The target was the catalytic domain of a bacterial integrase domain-containing protein, and the starting design was a 63-residue minibinder.

Target sequence: MIPGRVSIDARPASVDRRSRFGHWEADSVEGAKGSGGIGTHVERKSRLLLASKLTDKRADTFNQTTYRLFAQIPGKWKKSLTVDNGKEFSLFKGIEKETGMTVYFADPYSPWQRGTNENTNGLIRHYFPKGINWKTVSDQMLATAVDKLNNRPRKCLGYRTPLEVFSKNLGGALGT

Starting design: QIDYMVIAIIYASKFEKINKIKDGEKFYEEEKAKLEKEKTVKAEFALKNLERLFKLWIKRKEQ

Modelled complex:
Amino acid sequence: MIPGRVSIDARPASVDRRSRFGHWEADSVEGAKGSGGIGTHVERKSRLLLASKLTDKRADTFNQTTYRLFAQIPGKWKKSLTVDNGKEFSLFKGIEKETGMTVYFADPYSPWQRGTNENTNGLIRHYFPKGINWKTVSDQMLATAVDKLNNRPRKCLGYRTPLEVFSKNLGGALGT
Amino acid sequence: QIDYMVIAIIYASKFEKINKIKDGEKFYEEEKAKLEKEKTVKAEFALKNLERLFKLWIKRKEQ
Repeated sequence: MIPGRVSIDARPASVDRRSRFGHWEADSVEGAKGSGGIGTHVERKSRLLLASKLTDKRADTFNQTTYRLFAQIPGKWKKSLTVDNGKEFSLFKGIEKETGMTVYFADPYSPWQRGTNENTNGLIRHYFPKGINWKTVSDQMLATAVDKLNNRPRKCLGYRTPLEVFSKNLGGALGT
Repeated sequence: QIDYMVIAIIYASKFEKINKIKDGEKFYEEEKAKLEKEKTVKAEFALKNLERLFKLWIKRKEQ
């Protein structure tokens, strides 16, 4: 399948624990044929969503989007990225080189290994139903949905918002 | 071209490096003024999140 991949089973237990930030799950969300899609990067502890339009499902397209998004995120928040075995993730070694993150691959037929993406994709479908033509979705429409999701109280976060949880954990290390 | 949500992450990081409330208030007011002059959708979302992050930061400093 994808050469050199590291299974999610090799992911250290500390990565699985919610007490550590900087561990992301990524996915792509397709729509109508030929309309492109969106790439999602969700931080596991906070549920913070980064979403970007993708012109196609090519691996280099996904990589360039990931490089742009993570270029200004502090290194302590770029620890790992978990993906499925989709071909859009086949160039993962470029992501590891450019971002410093370790890329893990979920086992086939084990969607519970990426439960953060399943929950987030369900929420995204509230705004952008299955089969949507992504060419009809403006950058403003996407930004509005992402802003609402990141600022929506979540039961799993004790009714705090993803942005609230994320910002608190940036402050876990005292700056000088 | 930076995603506006990445800009919110940058603001959160900058607030966490500020120790004094008056310095945080100054940073907030200066950034607010810059964003209010910029008339883009990106600046609008950045401003919303700047305000949210400032309020959260102030609340944490008062504890």

Structures and binding outcomes here were all computed; none was measured.

The binder presented its first and third helices. On helix 1, Val6, Ile9 and Ile10 covered a largely hydrophobic target patch comprising Leu48, Leu69, Gln72, Ile73 and Phe166. On helix 3, Phe45 lay against target Ala143, Thr144 and Asp147, Asn49 and Arg52 made polar contacts around Asp147, and Leu53 and Leu56 met Leu163 and Glu164. This was the initial working design, and mutations were carried forward only when a candidate outranked it.

## Candidate 1

R52K/R60F lowered predicted affinity. Lys52 hydrogen-bonded to target Asn151 but lacked arginine's salt bridge to Asp147, while Phe60 reached target Gly171. The new contacts apparently did not repay that loss.

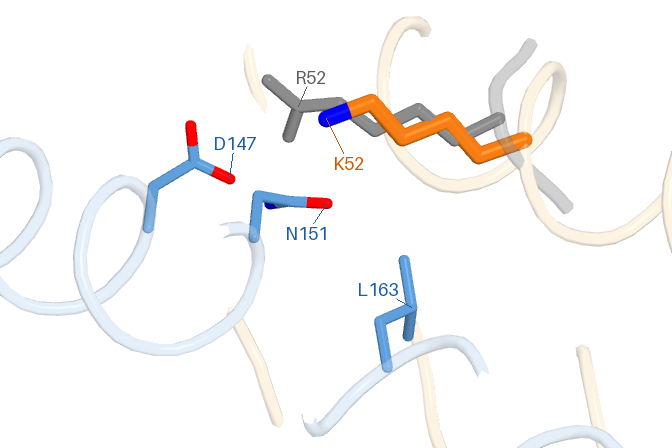
R52K near target Asp147, Asn151 and Leu163, with the old side chain gray, the new one orange and target residues blue. Only one of the repeated predictions is pictured each time, with dashes for its possible hydrogen bonds; some don't hold up in repeat predictions, and the text doesn't count them.

## Candidate 2

The I2L/R52K/R60F variant showed far poorer predicted binding. It could not be placed reliably on the target. It differed from candidate 1 only at binder position 2, which had made no lasting contact, so the further drop was unexplained.

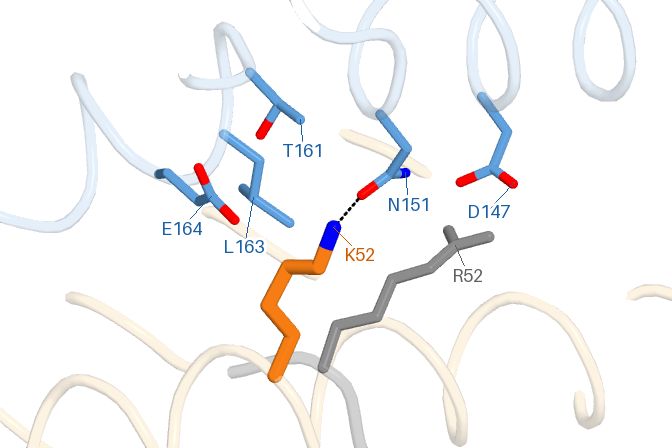
R52K near target Asp147, Asn151 and Leu163.

## Candidate 3

With E16G/K48E/N49H, the binder was predicted to rank far below the working design. Glu48 brought a negative charge close to target Asp147, and His49 lost the hydrogen bonds to Asp147 and Asn151, both plausible penalties. Gly16, a poor helix former, gave up contact with target Leu170.

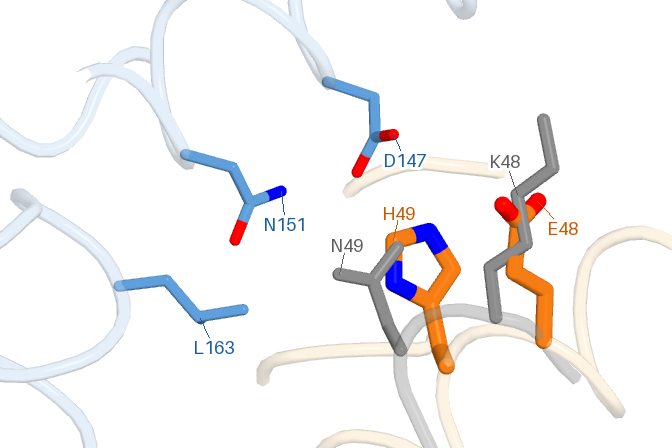
N49H and K48E near target Asp147 and Asn151.

## Candidate 4

In the V6Y/L56V variant, modelled recognition of the target was poorer. Tyr6 hydrogen-bonded to the backbone of target Leu69, but the binder shifted and its Ile9 left target Ile73 and Phe166. The shorter Val56 only grazed target Glu164. The ring may have gained its contacts at the expense of hydrophobic packing nearby.

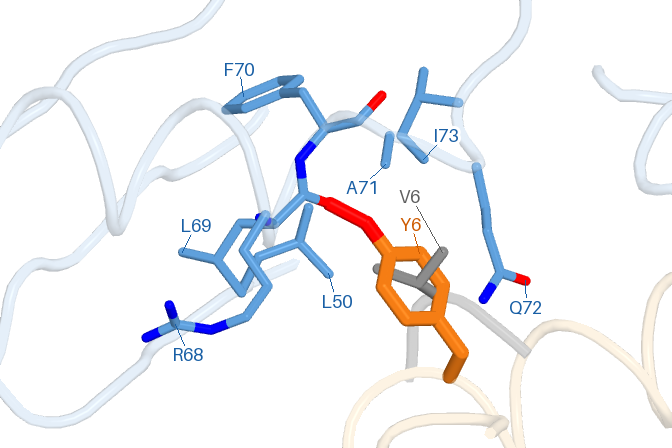
V6Y near target Leu69, Gln72 and Ile73.

## Candidate 5

E16R/L53E sharply reduced expected affinity. Arg16 kept target Leu170 but lost Gly171. Glu53 gained a hydrogen bond to target Ser167, yet held a carboxylate against hydrophobic Leu163, where shedding its water was probably costly.

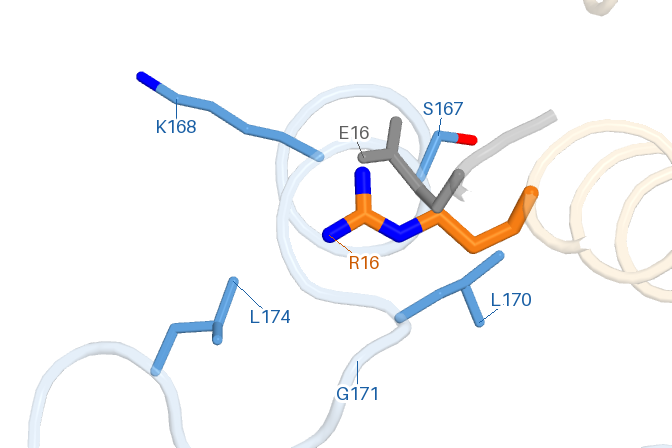
E16R near target Leu170 and Gly171.

## Candidate 6

The M5L/R52N variant showed much weaker computed binding. Leu5 retained target Asn150 and added Val146. Asn52 hydrogen-bonded to target Asn151, but nothing replaced the salt bridge to Asp147, a possible contributor to the decline.

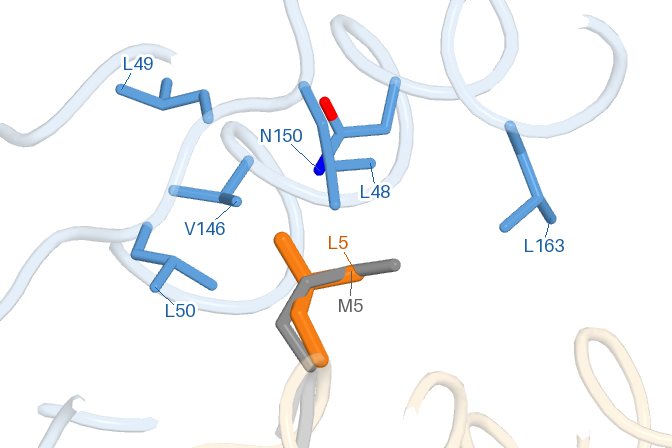
M5L near target Val146 and Asn150.

## Candidate 7

With M5Q/L56I, the binder's predicted rank fell. Gln5 traded target Asn150 for Ala51, Ala143 and Val146, nonpolar neighbours ill suited to an amide. Ile56 still met target Glu164, while binder Phe45 lost target Thr144.

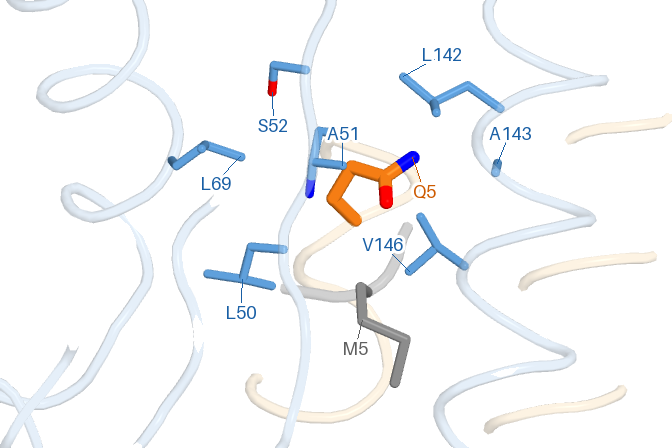
M5Q near target Ala51, Ala143 and Val146.

## Candidate 8

In the F45Y/K48R/L53Q variant, predicted recognition was poorer. Tyr45 hydrogen-bonded to the backbone of target Ala143 but left Asp147, and Arg48 merely brushed target Gln140. The binder moved, separating its Ile9 from target Ile73. Gln53 again set a polar group against target Leu163, a likely mismatch.

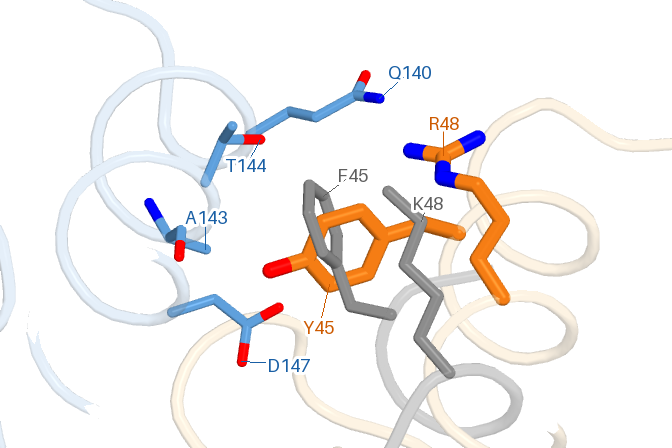
F45Y and K48R near target Gln140, Ala143 and Asp147.

## Candidate 9

I9L/K17E/L56Q cut predicted affinity substantially. Leu9 kept target Leu48, Ile73 and Phe166, Gln56 kept target Glu164, and position 17 stayed off the interface. The contacts did not account for so large a loss.

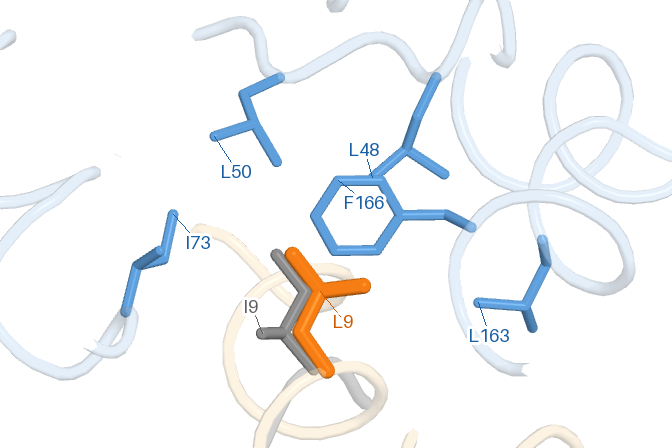
I9L near target Leu48, Ile73 and Phe166.

## Candidate 10

The I2L/E16A/R60F variant showed essentially unchanged predicted binding. Leu2 found target Gln72, Ala16 exchanged target Leu170 and Gly171 for Leu174, and Phe60 made only glancing contact. These peripheral positions seemed tolerant, but the mutations were not retained.

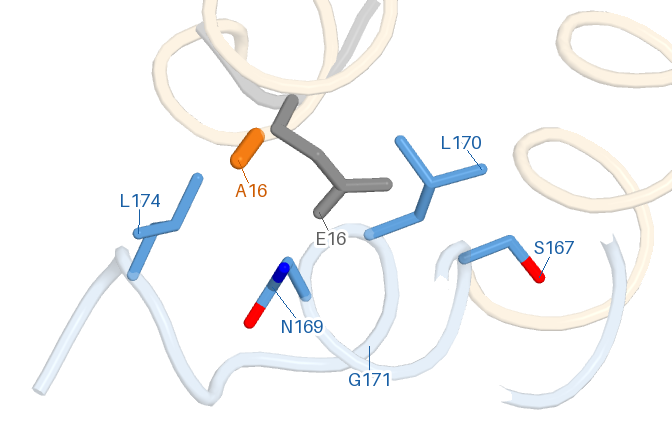
E16A near target Leu170, Gly171 and Leu174.

## Candidate 11

With F45I/R52A, the binder was expected to rank below the working design. Ile45 covered less than the aromatic ring, losing target Thr144, and Ala52 had no stable partner. Both mutations thinned the interface around target Asp147, and either could have been responsible.

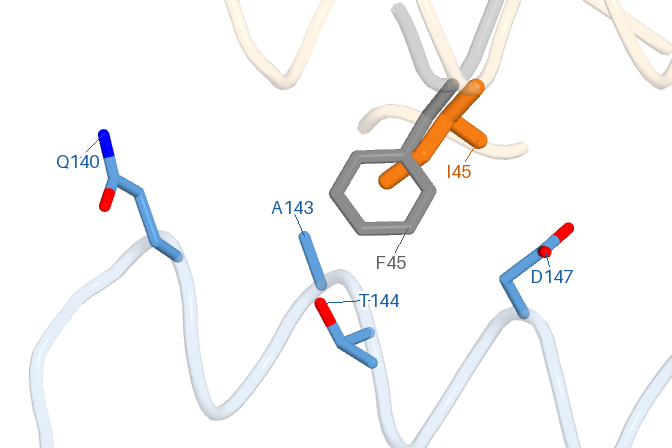
F45I near target Ala143, Thr144 and Asp147.

## Candidate 12

In the I10A/R52F/L56W variant, modelled recognition was far poorer. No dependable binding pose emerged. The mutations shortened the side chain that had met target Gln72 and put two bulky rings on helix 3, which may have crowded that face.

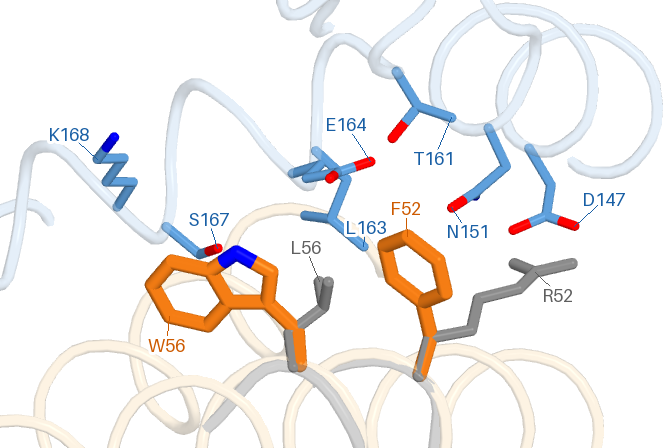
L56W and R52F laid onto the earlier design's pose, near target Asp147, Leu163 and Glu164.

## Candidate 13

D3H/V41I left expected affinity about where it was. His3 stayed against target Leu69 and added a hydrogen bond to the backbone of Ala51, while Ile41 preserved the contact with target Gln140. The extra bond brought no evident net gain, and the working design stood.

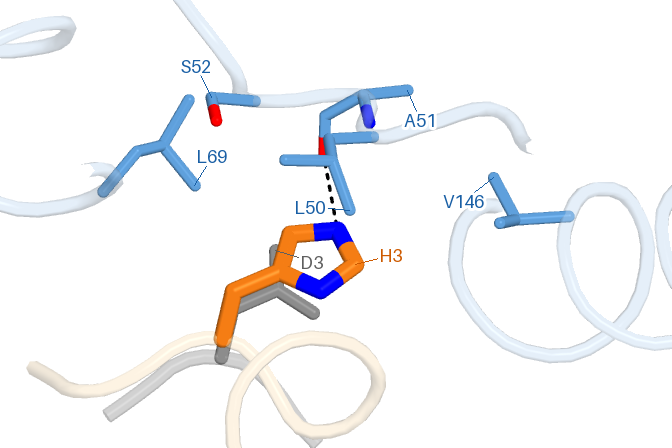
D3H near target Ala51 and Leu69.

## Candidate 14

The M5V/E16A variant showed better predicted binding and became the working design. Val5 left target Asn150 for Leu48 and Leu50, a good match for a compact hydrophobic side chain. Ala16 only skimmed target Leu170 and Gly171, and binder Arg60 gained a hydrogen bond to the backbone of target Glu164. Since E16A had appeared in neutral candidate 10, M5V was the likelier contributor, though it was never tested alone.

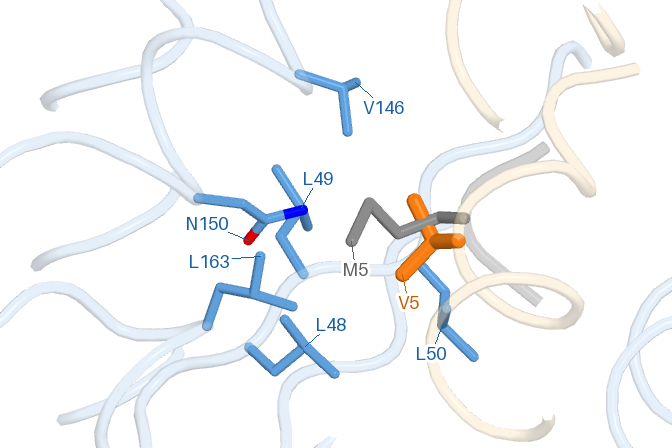
M5V near target Leu48, Leu50 and Asn150.

## Candidate 15

With I10F/R52K, the binder was predicted to rank below the new working design. Phe10 still met target Gln72, but Lys52 lost target Asp147 and Leu163. The binder also shifted, breaking a hydrogen bond from its Tyr4 to the backbone of target Ala143. Lysine again seemed an incomplete substitute for arginine.

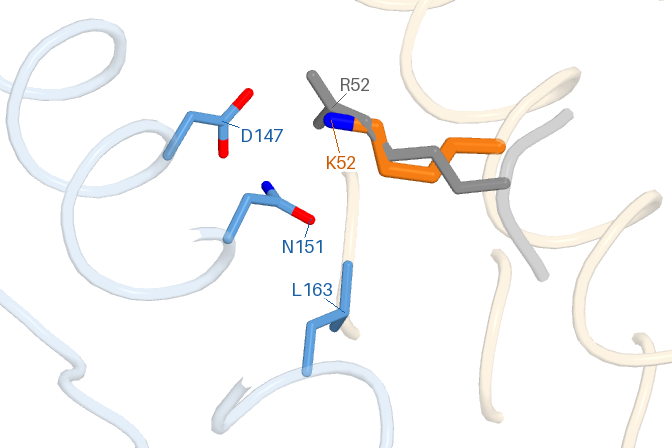
R52K near target Asp147, Asn151 and Leu163.

## Candidate 16

In the V5L/A16W/R52M variant, computed recognition was much poorer. Leu5 kept target Leu50 but lost Leu48, Trp16 reached target Glu164, and uncharged Met52 could not form the salt bridge. The added bulk on helix 1 may have caused the accompanying change in pose.

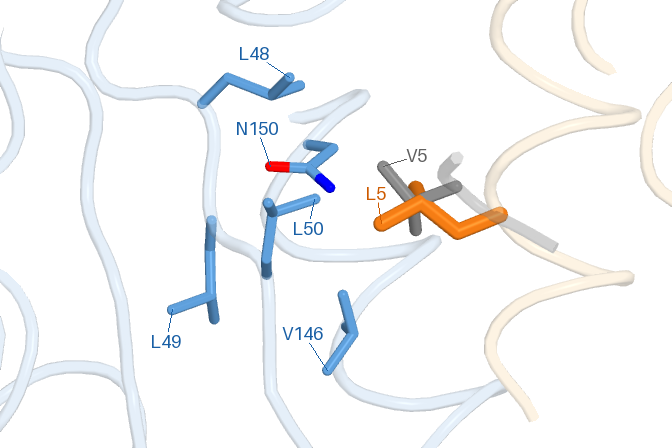
V5L near target Leu48 and Leu50.

## Candidate 17

R52M/R60Y greatly lowered predicted affinity. Met52 retained only target Leu163, and Tyr60 swapped hydrogen bonds to target Glu164 and Ser167 for contact with Leu174. Binder Asn49 lost both its hydrogen bonds too. A new salt bridge from binder Lys48 to target Asp147 apparently could not offset so many polar losses.

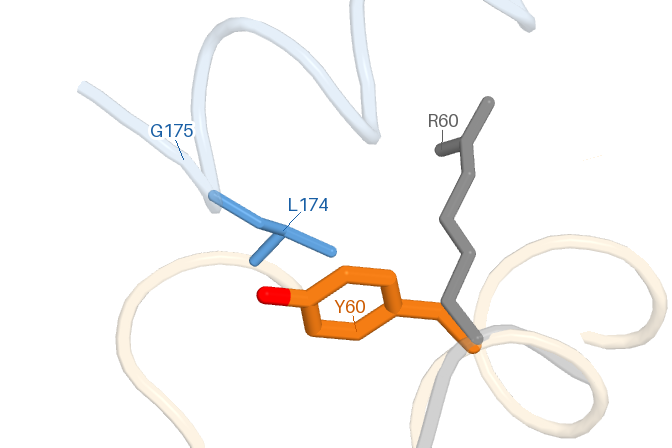
R60Y near target Leu174 and Gly175, with the old binder laid onto the new pose.

## Candidate 18

The V5A/N49Q/R52T variant showed better predicted binding and replaced the working design. Ala5 sat lightly beside target Leu50, Ala51 and Leu69, and binder Asp3 gained a hydrogen bond to target Ser52. Thr52 gave up the salt bridge, but Gln49 hydrogen-bonded to target Asp147 and binder Lys48 paired with its charge. Arg52 was therefore replaceable in this combination. Smaller side chains may have let the helices settle better, although no mutation could be credited individually.

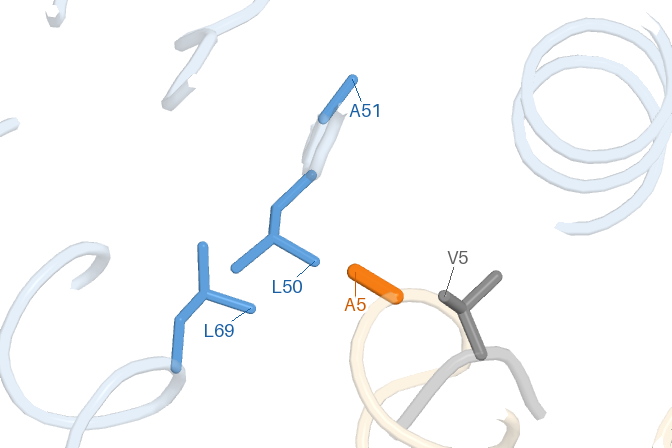
V5A near target Leu50, Ala51 and Leu69, with the old binder laid onto the new pose.

## What the target wants

Candidate 18 was the best overall. It carried M5A/E16A/N49Q/R52T relative to the start, had a confidently modelled interface and was predicted to bind far better.

Final design: QIDYAVIAIIYASKFAKINKIKDGEKFYEEEKAKLEKEKTVKAEFALKQLETLFKLWIKRKEQ

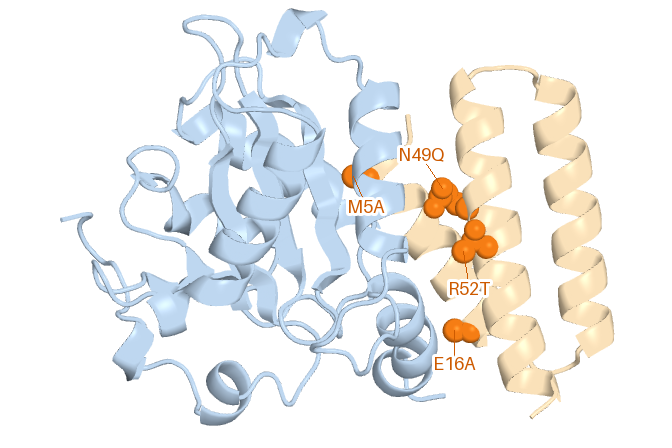
The final complex, with the target pale blue, the binder pale orange and side chains that differ from the start as orange spheres.

On helix 1, the predictions favored aliphatic side chains: Ile9 against target Leu48, Leu50, Ile73 and Phe166, flanked by Val6 and Ile10 at target Leu69 and Gln72. Small residues suited positions 5 and 16. Nearby, binder Tyr4 covered target Asp139, Gln140 and Ala143, and binder Asp3 paired with target Arg68.

On helix 3, they favored Phe45 over target Ala143, with Leu53 and Leu56 against target Leu163 and Glu164. Target Asp147 appeared to want both a positive charge and a hydrogen-bond donor, first supplied by binder Arg52 and Asn49 and finally by Lys48 and Gln49. Every other candidate that replaced Arg52 lost ground, so Thr52 was supported only alongside Ala5 and Gln49.

Since mutations always came in groups, the cautions remained inferences. The predictions disfavored an acid at binder position 48, polar residues at 53, replacing Leu56, leucine or glutamine at 5, and aromatic rings at 6, 10, 16 or 52.